# Designing a minibinder against a Clostridium HNH domain protein

Burying a charged group strips away its water, a cost that an interface must repay with well-placed partners. That is the problem at this site on an HNH domain-containing protein from Clostridium, where acidic side chains lie among hydrophobic ones, an arginine and exposed backbone. The binder is a helical protein of 94 residues. All structures and binding outcomes here are computed predictions, not laboratory measurements.

Target sequence: MSYKHCVNCGSTRLLQKHHVIHRSECGALIHCKKNLVYLCRKCHTEETYAVHQKNGHELDIKLKLEFQNWLESVFTEDRYTLDEIRKKLDISKDAARSLSKLMDIDRGAYCREDIIRTAMGGKIIDLEEIK

Starting binder: MSNLELIVKAISYAAGADDEFFIVGYYQMQRLARKLKKKGGLSKKELKYIDEYLELVKAFKKALKAGDKKEMRKVKREARKLLRKYKKALKAEQ

This is the structural model for those sequences.
Amino acid sequence: MSYKHCVNCGSTRLLQKHHVIHRSECGALIHCKKNLVYLCRKCHTEETYAVHQKNGHELDIKLKLEFQNWLESVFTEDRYTLDEIRKKLDISKDAARSLSKLMDIDRGAYCREDIIRTAMGGKIIDLEEIK
Amino acid sequence: MSNLELIVKAISYAAGADDEFFIVGYYQMQRLARKLKKKGGLSKKELKYIDEYLELVKAFKKALKAGDKKEMRKVKREARKLLRKYKKALKAEQ
């Protein structure tokens, strides 16, 4: 019995793993479970709307926005220590350290908006990008 | 896109979301508000709409933190009332 489904169309067939935030965008998240989704082969690579195809920008933004919304839901305070960030993202200590190199620290903690922007690869999706 | 259209879009984005995602509209509205205030040209009416929504989501954040589900439901109902009000205002301007 499988609970895995394509997050775009609901298919259970030919599921492939997809990292929403790529290693090149934020390598600290490569093992973050929320950063991993399943897409069927059609939605992942094959169809013109597939996330890796030229017309895949809409799906890519949809997935990134869903990840951003999750970040917004778990980071509800103004500031977090690195250990708090590590625990909420469920990443290794080494990954958290690499993330910290991309952010400014202030009195032992990191600002919420900076955490989310960095986890998004440097760019927060705002309303003007949403259809 | 007009200021009022963007305000309505921000509230609609979070409308109907479950409790944890309801506050996503707060952060998008907060970002929008900063942009529009920096740009200038917000009417008194538009500023009032932004402030009304932000106050409701601030109350929601407080209720969520306290585990007060009754208050959370009340705030969500008020936000839906605001959305209907702002949609009517948008339609009247078109």

Each variant is made from the baseline, the best design so far, and compared with it. All edits are in the binder.

## The centre of the binding face

The effect of Ala10 to Leu, Tyr13 to Lys and Tyr27 to Arg together is predicted to be much weaker binding. In the baseline, Ala10 touches the target's Leu127, Tyr13 lies against its Leu65 and Ile130 and hydrogen-bonds to its Asn69, and Tyr27 rests on its Glu72 and Arg112. The variant has no reliable placement. Crowding at position 10 or loss of either ring could be responsible, and the edits are dropped.

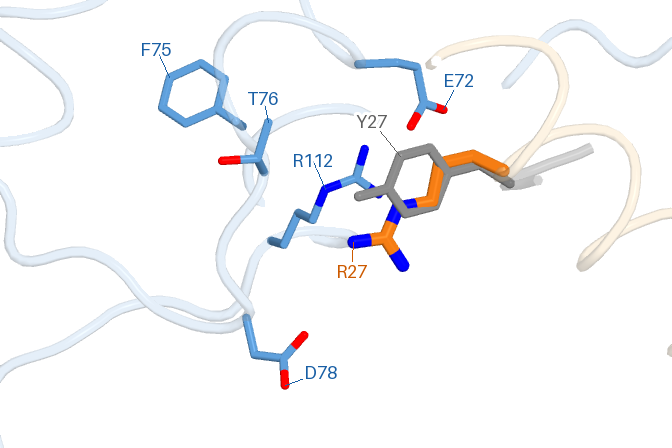
Tyr27 to Arg near target Glu72, Thr76 and Arg112, with the old side chain gray, the new one orange and target residues blue. Only one of the repeated predictions is pictured each time, with dashes for its possible hydrogen bonds; the text follows the consensus of the predictions, so the two can differ.

The complex formed with Arg31 to Val is predicted to be far looser than the baseline's. Arg31, on helix 2, forms salt bridges with the target's Glu72 and Glu113 and leans on its Ile124, despite the like charge of target Arg112 nearby. Valine has neither the reach nor the charge for this, which may be why no dependable binding arrangement emerges. Arg31 stays.

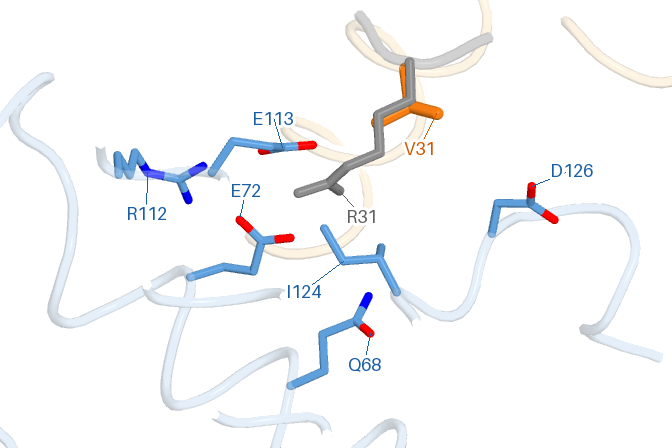
Arg31 to Val, laid onto the earlier design's pose, near target Glu72, Glu113 and Ile124.

## Around the target's Asn69 helix and Thr76 loop

The binder is next modified through Lys61 to Arg, and its predicted affinity holds about steady. On helix 3, the lysine only grazes the target's Thr76, whereas arginine hydrogen-bonds to that residue's backbone. An exposed hydrogen bond may gain little over the bonds to water it replaces. Lys61 is kept.

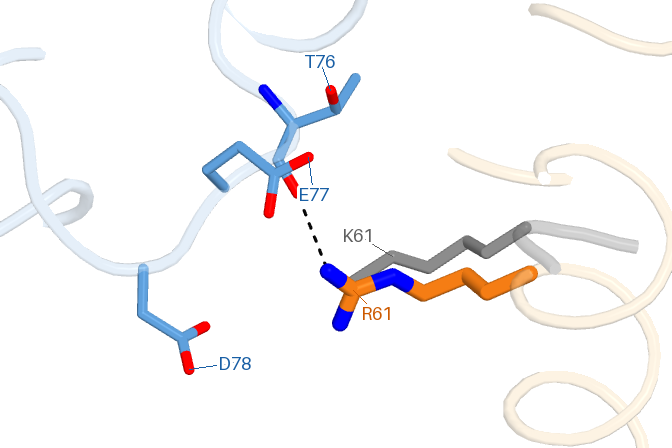
Lys61 to Arg beside target Thr76, Glu77 and Asp78.

With Phe21 to Met introduced, the predicted affinity rises. Both side chains sit against the target's Asn69 from helix 2, so the contacts do not explain the gain. Flexible methionine may fit beside this polar residue more easily than a rigid ring. Met21 joins the baseline.

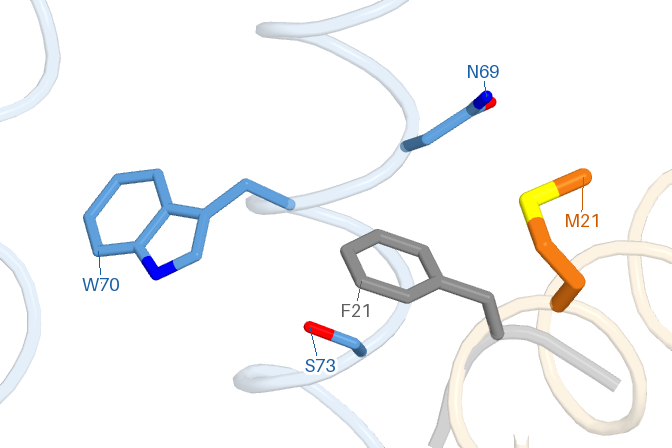
Phe21 to Met near target Asn69, Trp70 and Ser73.

Combining Tyr13 to Leu, Met21 to Ala and Tyr27 to Arg is expected to weaken binding. Leu13 gives up tyrosine's hydrogen bond to target Asn69 and only brushes target Leu127 and Ile130, while Ala21 no longer reaches Asn69. Arg27 keeps tyrosine's hydrogen bond to the target's Thr76 backbone and adds a salt bridge with its Glu72, but puts positive charge beside its Arg112. Lost packing and repulsion are both plausible causes. The baseline stands.

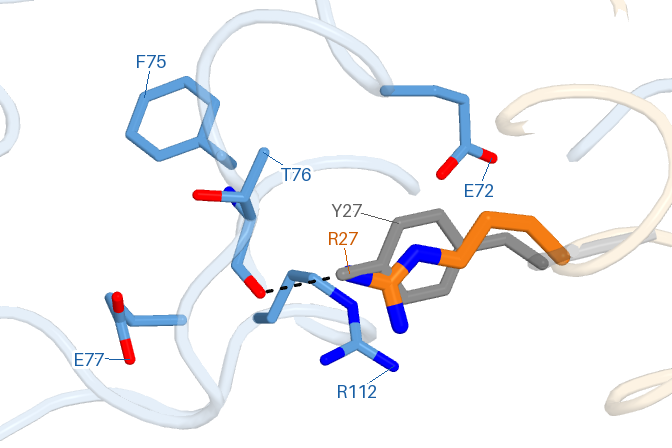
Tyr27 to Arg among target Glu72, Thr76 and Arg112.

The complex bearing Gln30 to Arg is modelled as tighter than the baseline's. Gln30, on helix 2, has no lasting contact, and Arg30 merely comes near the target's Arg112, a like charge, while the binder's Tyr13 leaves target Leu65. These contacts do not account for the improvement, though longer-range attraction to a largely acidic site might. Arg30 is carried forward.

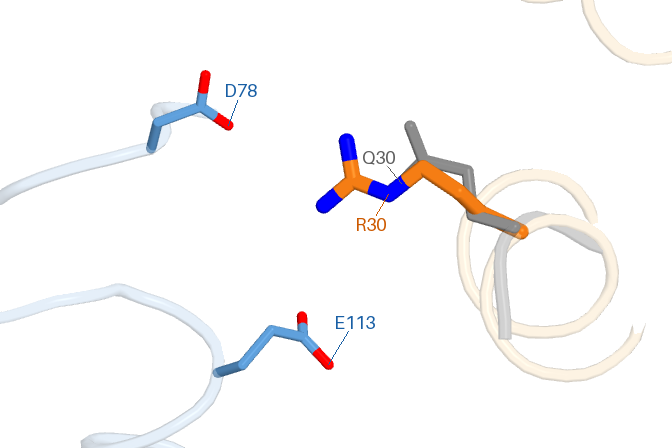
Gln30 to Arg, shown with target Asp78 and Glu113.

Changing Val24 to Leu lowers the binder's predicted affinity. Valine, on helix 2, nestles against the target's Asn69, while leucine meets its Glu72 instead. The larger side chain may disturb the spacing between helices, or screen that carboxylate from water without offering it a partner. Val24 remains.

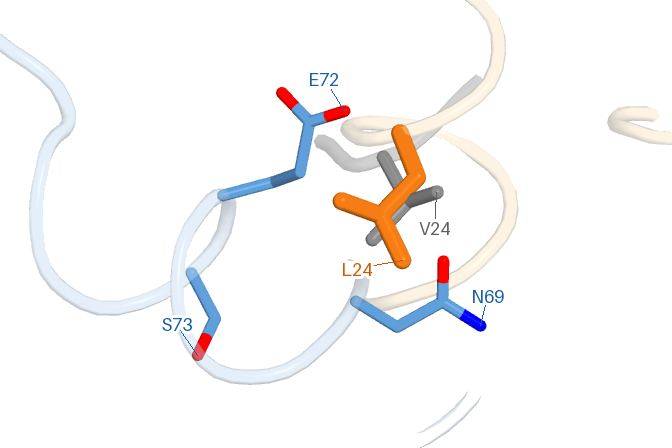
Val24 to Leu facing target Asn69, Glu72 and Ser73.

## The target's Leu127 segment and the acids around Arg112

With Leu6 to Asn introduced, the computed affinity falls. From helix 1, leucine covers the target's Leu127 and Glu128, but asparagine only skims Glu128. The binder's Lys61 also loses the hydrogen bond it makes in this baseline to the target's Thr76 backbone. A short polar amide is probably a poor partner for the hydrophobic Leu127, and Leu6 stays.

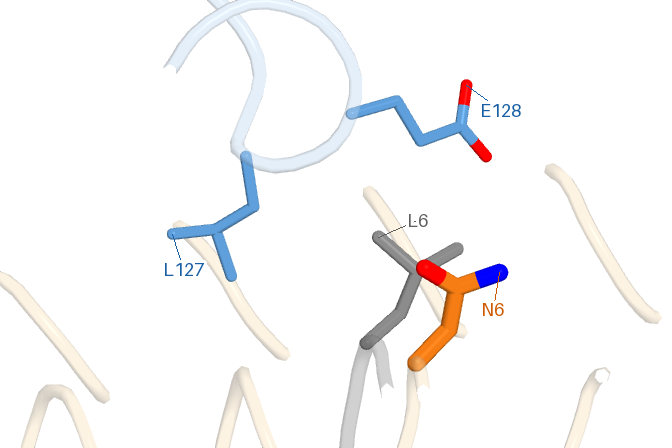
Leu6 to Asn beside target Leu127 and Glu128.

The predicted effect of Tyr27 to Arg, Lys35 to Ser and Leu47 to Lys is a large loss of binding. In the baseline, Tyr27 bonds to the target's Thr76 backbone and lies against its Arg112, Lys35 forms salt bridges with its Asp126 and Glu128, and Leu47 on helix 3 makes no regular target contact. The variant cannot be docked with confidence. Serine cannot replace those salt bridges, but the other edits may matter as much, and none is kept.

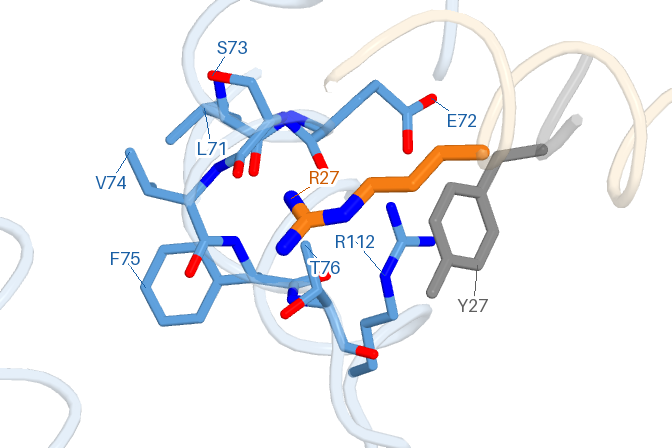
Tyr27 to Arg, laid onto the earlier design's pose, near target Glu72, Thr76 and Arg112.

The complex carrying Arg31 to Tyr is expected to be looser than the baseline's. Tyrosine still touches the target's Ile124 and hydrogen-bonds to its Glu72, but the salt bridges with Glu72 and Glu113 disappear. The binder's Gln28 gains contacts with target Asp126 and Leu127, while its Tyr27 and Lys61 release the target's Thr76 backbone. A neutral hydrogen bond seems only a partial substitute for charge pairing, and Arg31 is retained.

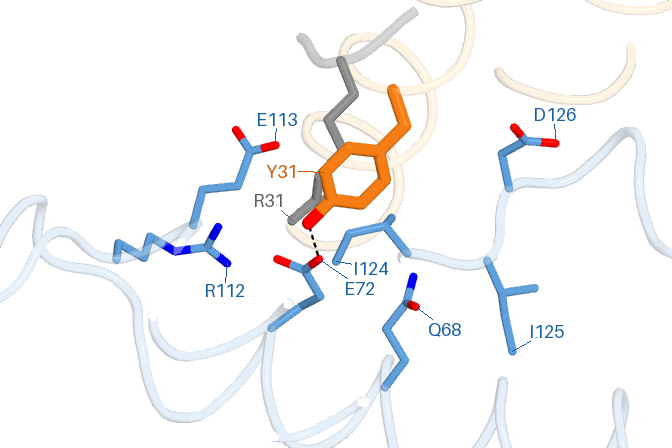
Arg31 to Tyr among target Glu72, Arg112, Glu113 and Ile124.

When the edit is Arg31 to His, the predicted affinity drops sharply. No trustworthy placement emerges. Histidine is shorter than arginine and mostly uncharged at neutral pH, so it probably cannot span the target's Glu72 and Glu113. The baseline is unchanged.

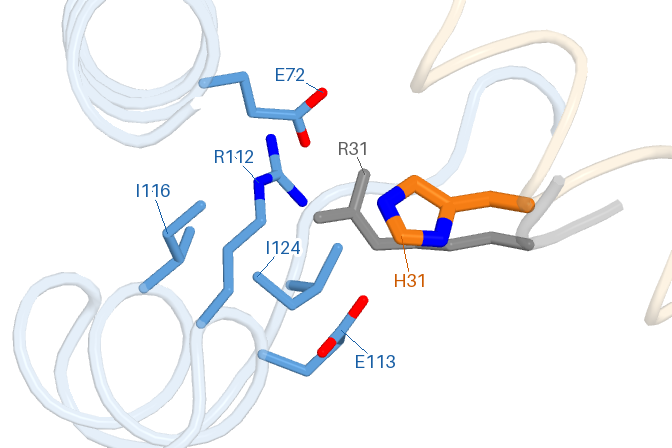
Arg31 to His near target Glu72, Glu113 and Ile124.

With Arg30 to Tyr introduced, the modelled affinity falls. Tyrosine removes the like-charge approach to the target's Arg112 but finds no stable contact, and the binder's Lys61 trades the target's Thr76 backbone for a salt bridge with its Asp78. Both neutral residues seen at position 30, glutamine and tyrosine, fare worse than arginine, which suggests that positive charge helps here. Arg30 stays.

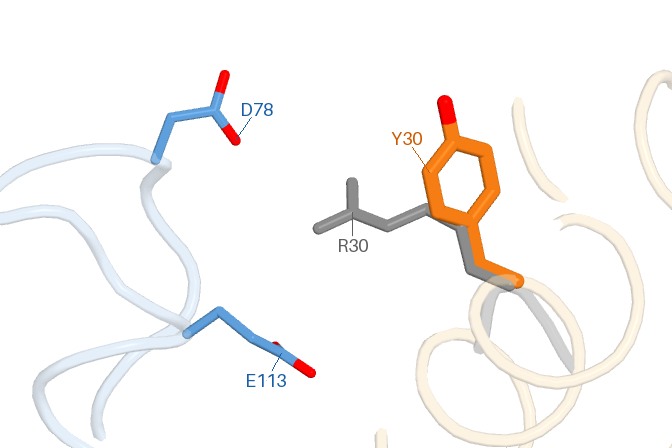
Arg30 to Tyr, shown with target Asp78 and Glu113.

Lys9 to Pro is predicted to make binding weaker. Lysine hydrogen-bonds to the target backbone at Leu127 and Ile130 and rests against Ile130. Proline does none of this, and the binder's Leu6 slips off target Glu128. Because proline also lacks the backbone NH that a helix uses, distortion of helix 1 may contribute. The edit is discarded.

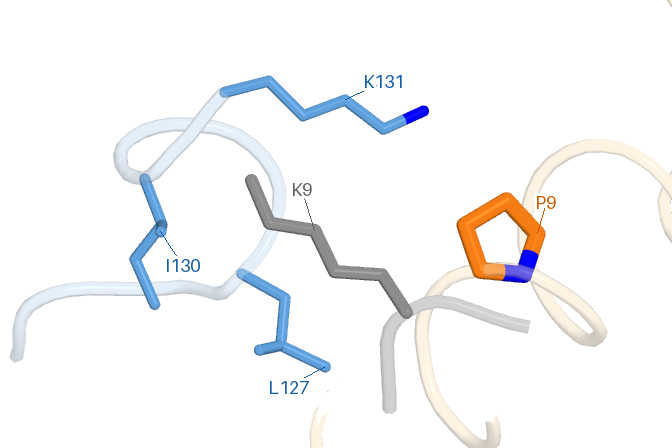
Lys9 to Pro near target Leu127, Ile130 and Lys131.

The complex with Leu6 to Gln, Tyr13 to Leu and Tyr27 to Lys is modelled as much looser than the baseline's. The original Leu6 and Tyr13 both touch the target's Leu127, and Tyr27 links its Thr76 backbone and Arg112. The variant's position on the target is uncertain. A polar residue at 6 echoes the asparagine variant, and lysine at 27 could repel Arg112, but these effects cannot be separated. The baseline holds.

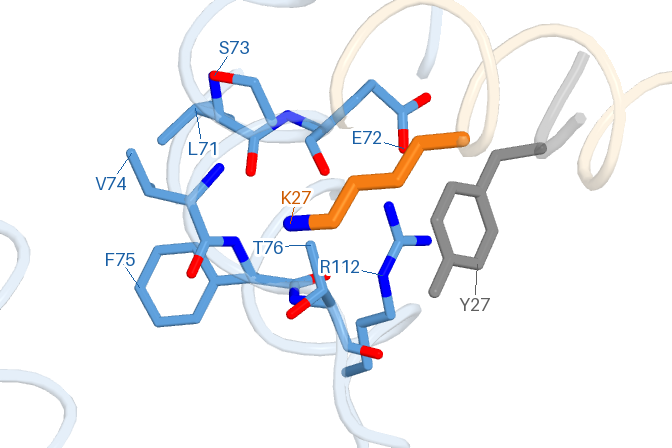
Tyr27 to Lys, laid onto the earlier design's pose, near target Glu72, Thr76 and Arg112.

Modified through Arg31 to Met, the binder loses much of its predicted affinity. It again lacks a dependable placement. Methionine could mimic arginine's hydrocarbon stem against the target's Ile124, but offers nothing to its Glu72 or Glu113. The charged tip therefore seems crucial, with tyrosine's hydroxyl perhaps explaining its milder loss. Arg31 stays.

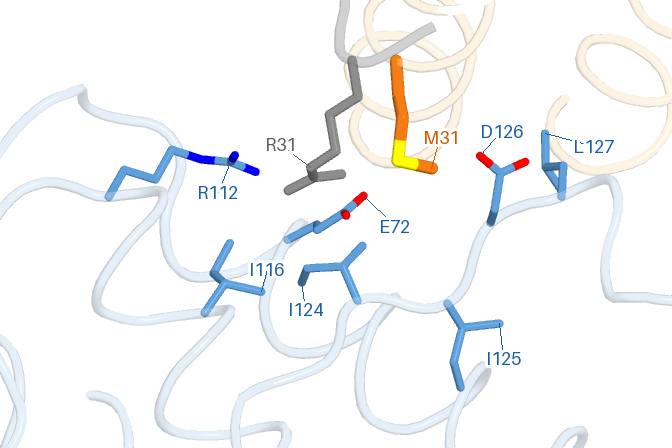
Arg31 to Met near target Glu72, Arg112 and Ile124.

## Helix 2 along the target's Asn69, Glu72 and Ser73

With Glu20 to Ile, Gln28 to Arg and Leu64 to His introduced, the predicted affinity rises greatly. Ile20 touches the target's Ser73 as glutamate did, but without bringing negative charge to an acidic site. Arg28 keeps glutamine's contact with target Leu127 and adds a hydrogen bond to its Asn69 and a salt bridge with its Glu72. Position 64, on helix 3, stays clear of the target.

The binder also shifts. Its Tyr27 now meets target Glu77 and hydrogen-bonds to both backbone and side chain of target Asp78, while its Lys9 loses the bonds to the target backbone and its Tyr13 leaves target Leu127. Arg28 is an appealing explanation, but no variant isolates it. All three edits enter the baseline.

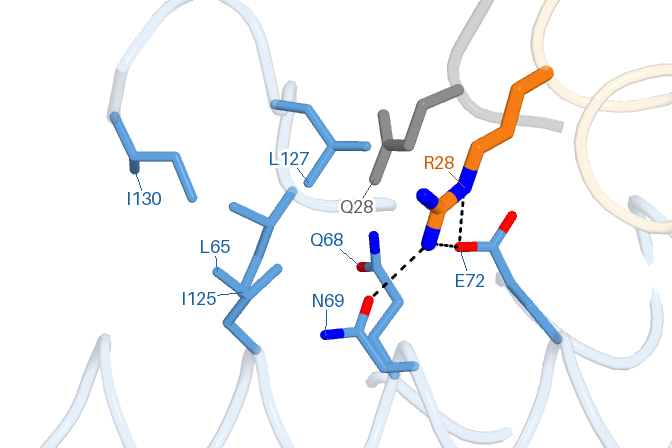
Gln28 to Arg among target Asn69, Glu72 and Leu127.

The effect of Tyr13 to Lys, Ile20 to Met and Arg28 to Tyr is predicted to be far weaker binding. Lys13 just grazes the target's Ile130, where tyrosine had no persistent contact, and Met20 keeps the contact with its Ser73. Tyr28 hydrogen-bonds to target Gln68 and Asn69 but forfeits the Glu72 salt bridge and the Leu127 contact. The binder shifts again, loosening the hold of its Tyr27 on the target loop from Thr76 to Asp78. This fits a role for Arg28 without proving one, and the edits are dropped.

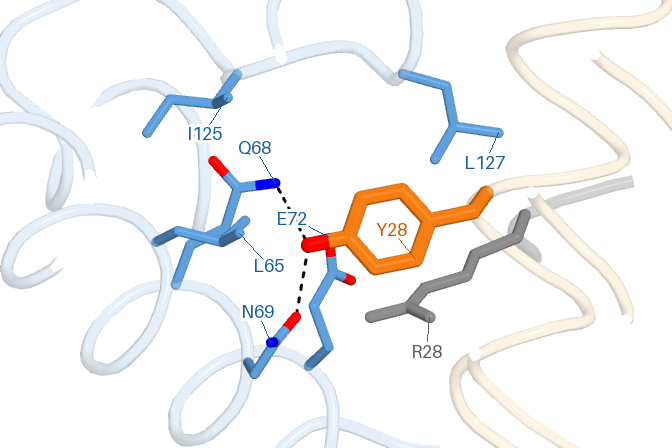
Arg28 to Tyr near target Gln68, Asn69, Glu72 and Leu127.

## What this target wants from a binder

The best design carries Glu20 to Ile, Phe21 to Met, Gln28 to Arg, Gln30 to Arg and Leu64 to His. It is predicted to bind far more strongly than the starting binder, with a confidently modelled interface.

Final binder: MSNLELIVKAISYAAGADDIMFIVGYYRMRRLARKLKKKGGLSKKELKYIDEYLELVKAFKKAHKAGDKKEMRKVKREARKLLRKYKKALKAEQ

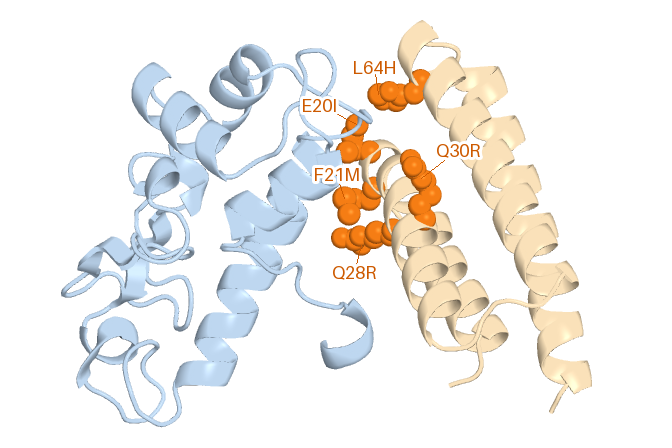
The whole final complex, with the target pale blue, the binder pale orange and side chains that differ from the start as orange spheres.

The predictions favor long, positively charged side chains facing the target's acids, mostly from helix 2. The firmest case is the binder's Arg31, which pairs with target Glu72 and Glu113 and outperforms every substitute tried. In the final model, binder Arg28 also pairs with target Glu72, Arg30 with Asp78, Lys35 with Asp126 and Glu128, and Lys61 and Lys65 with Glu77. Arginine serves about as well as lysine at 61.

Between these charges, the predictions favor uncharged side chains of the right size: leucine at binder position 6, methionine over phenylalanine at 21, and valine over leucine at 24. Isoleucine at 20 and tyrosine at 27, which holds the target's Thr76 loop, belong to the best design, though neither position is tested alone.

The predictions argue against neutral residues at 30 or 31, asparagine at 6 and proline at 9. Positive charge also needs careful placing: every variant with arginine or lysine at 27, beside the target's Arg112, is predicted to bind more weakly, although always in company with other edits.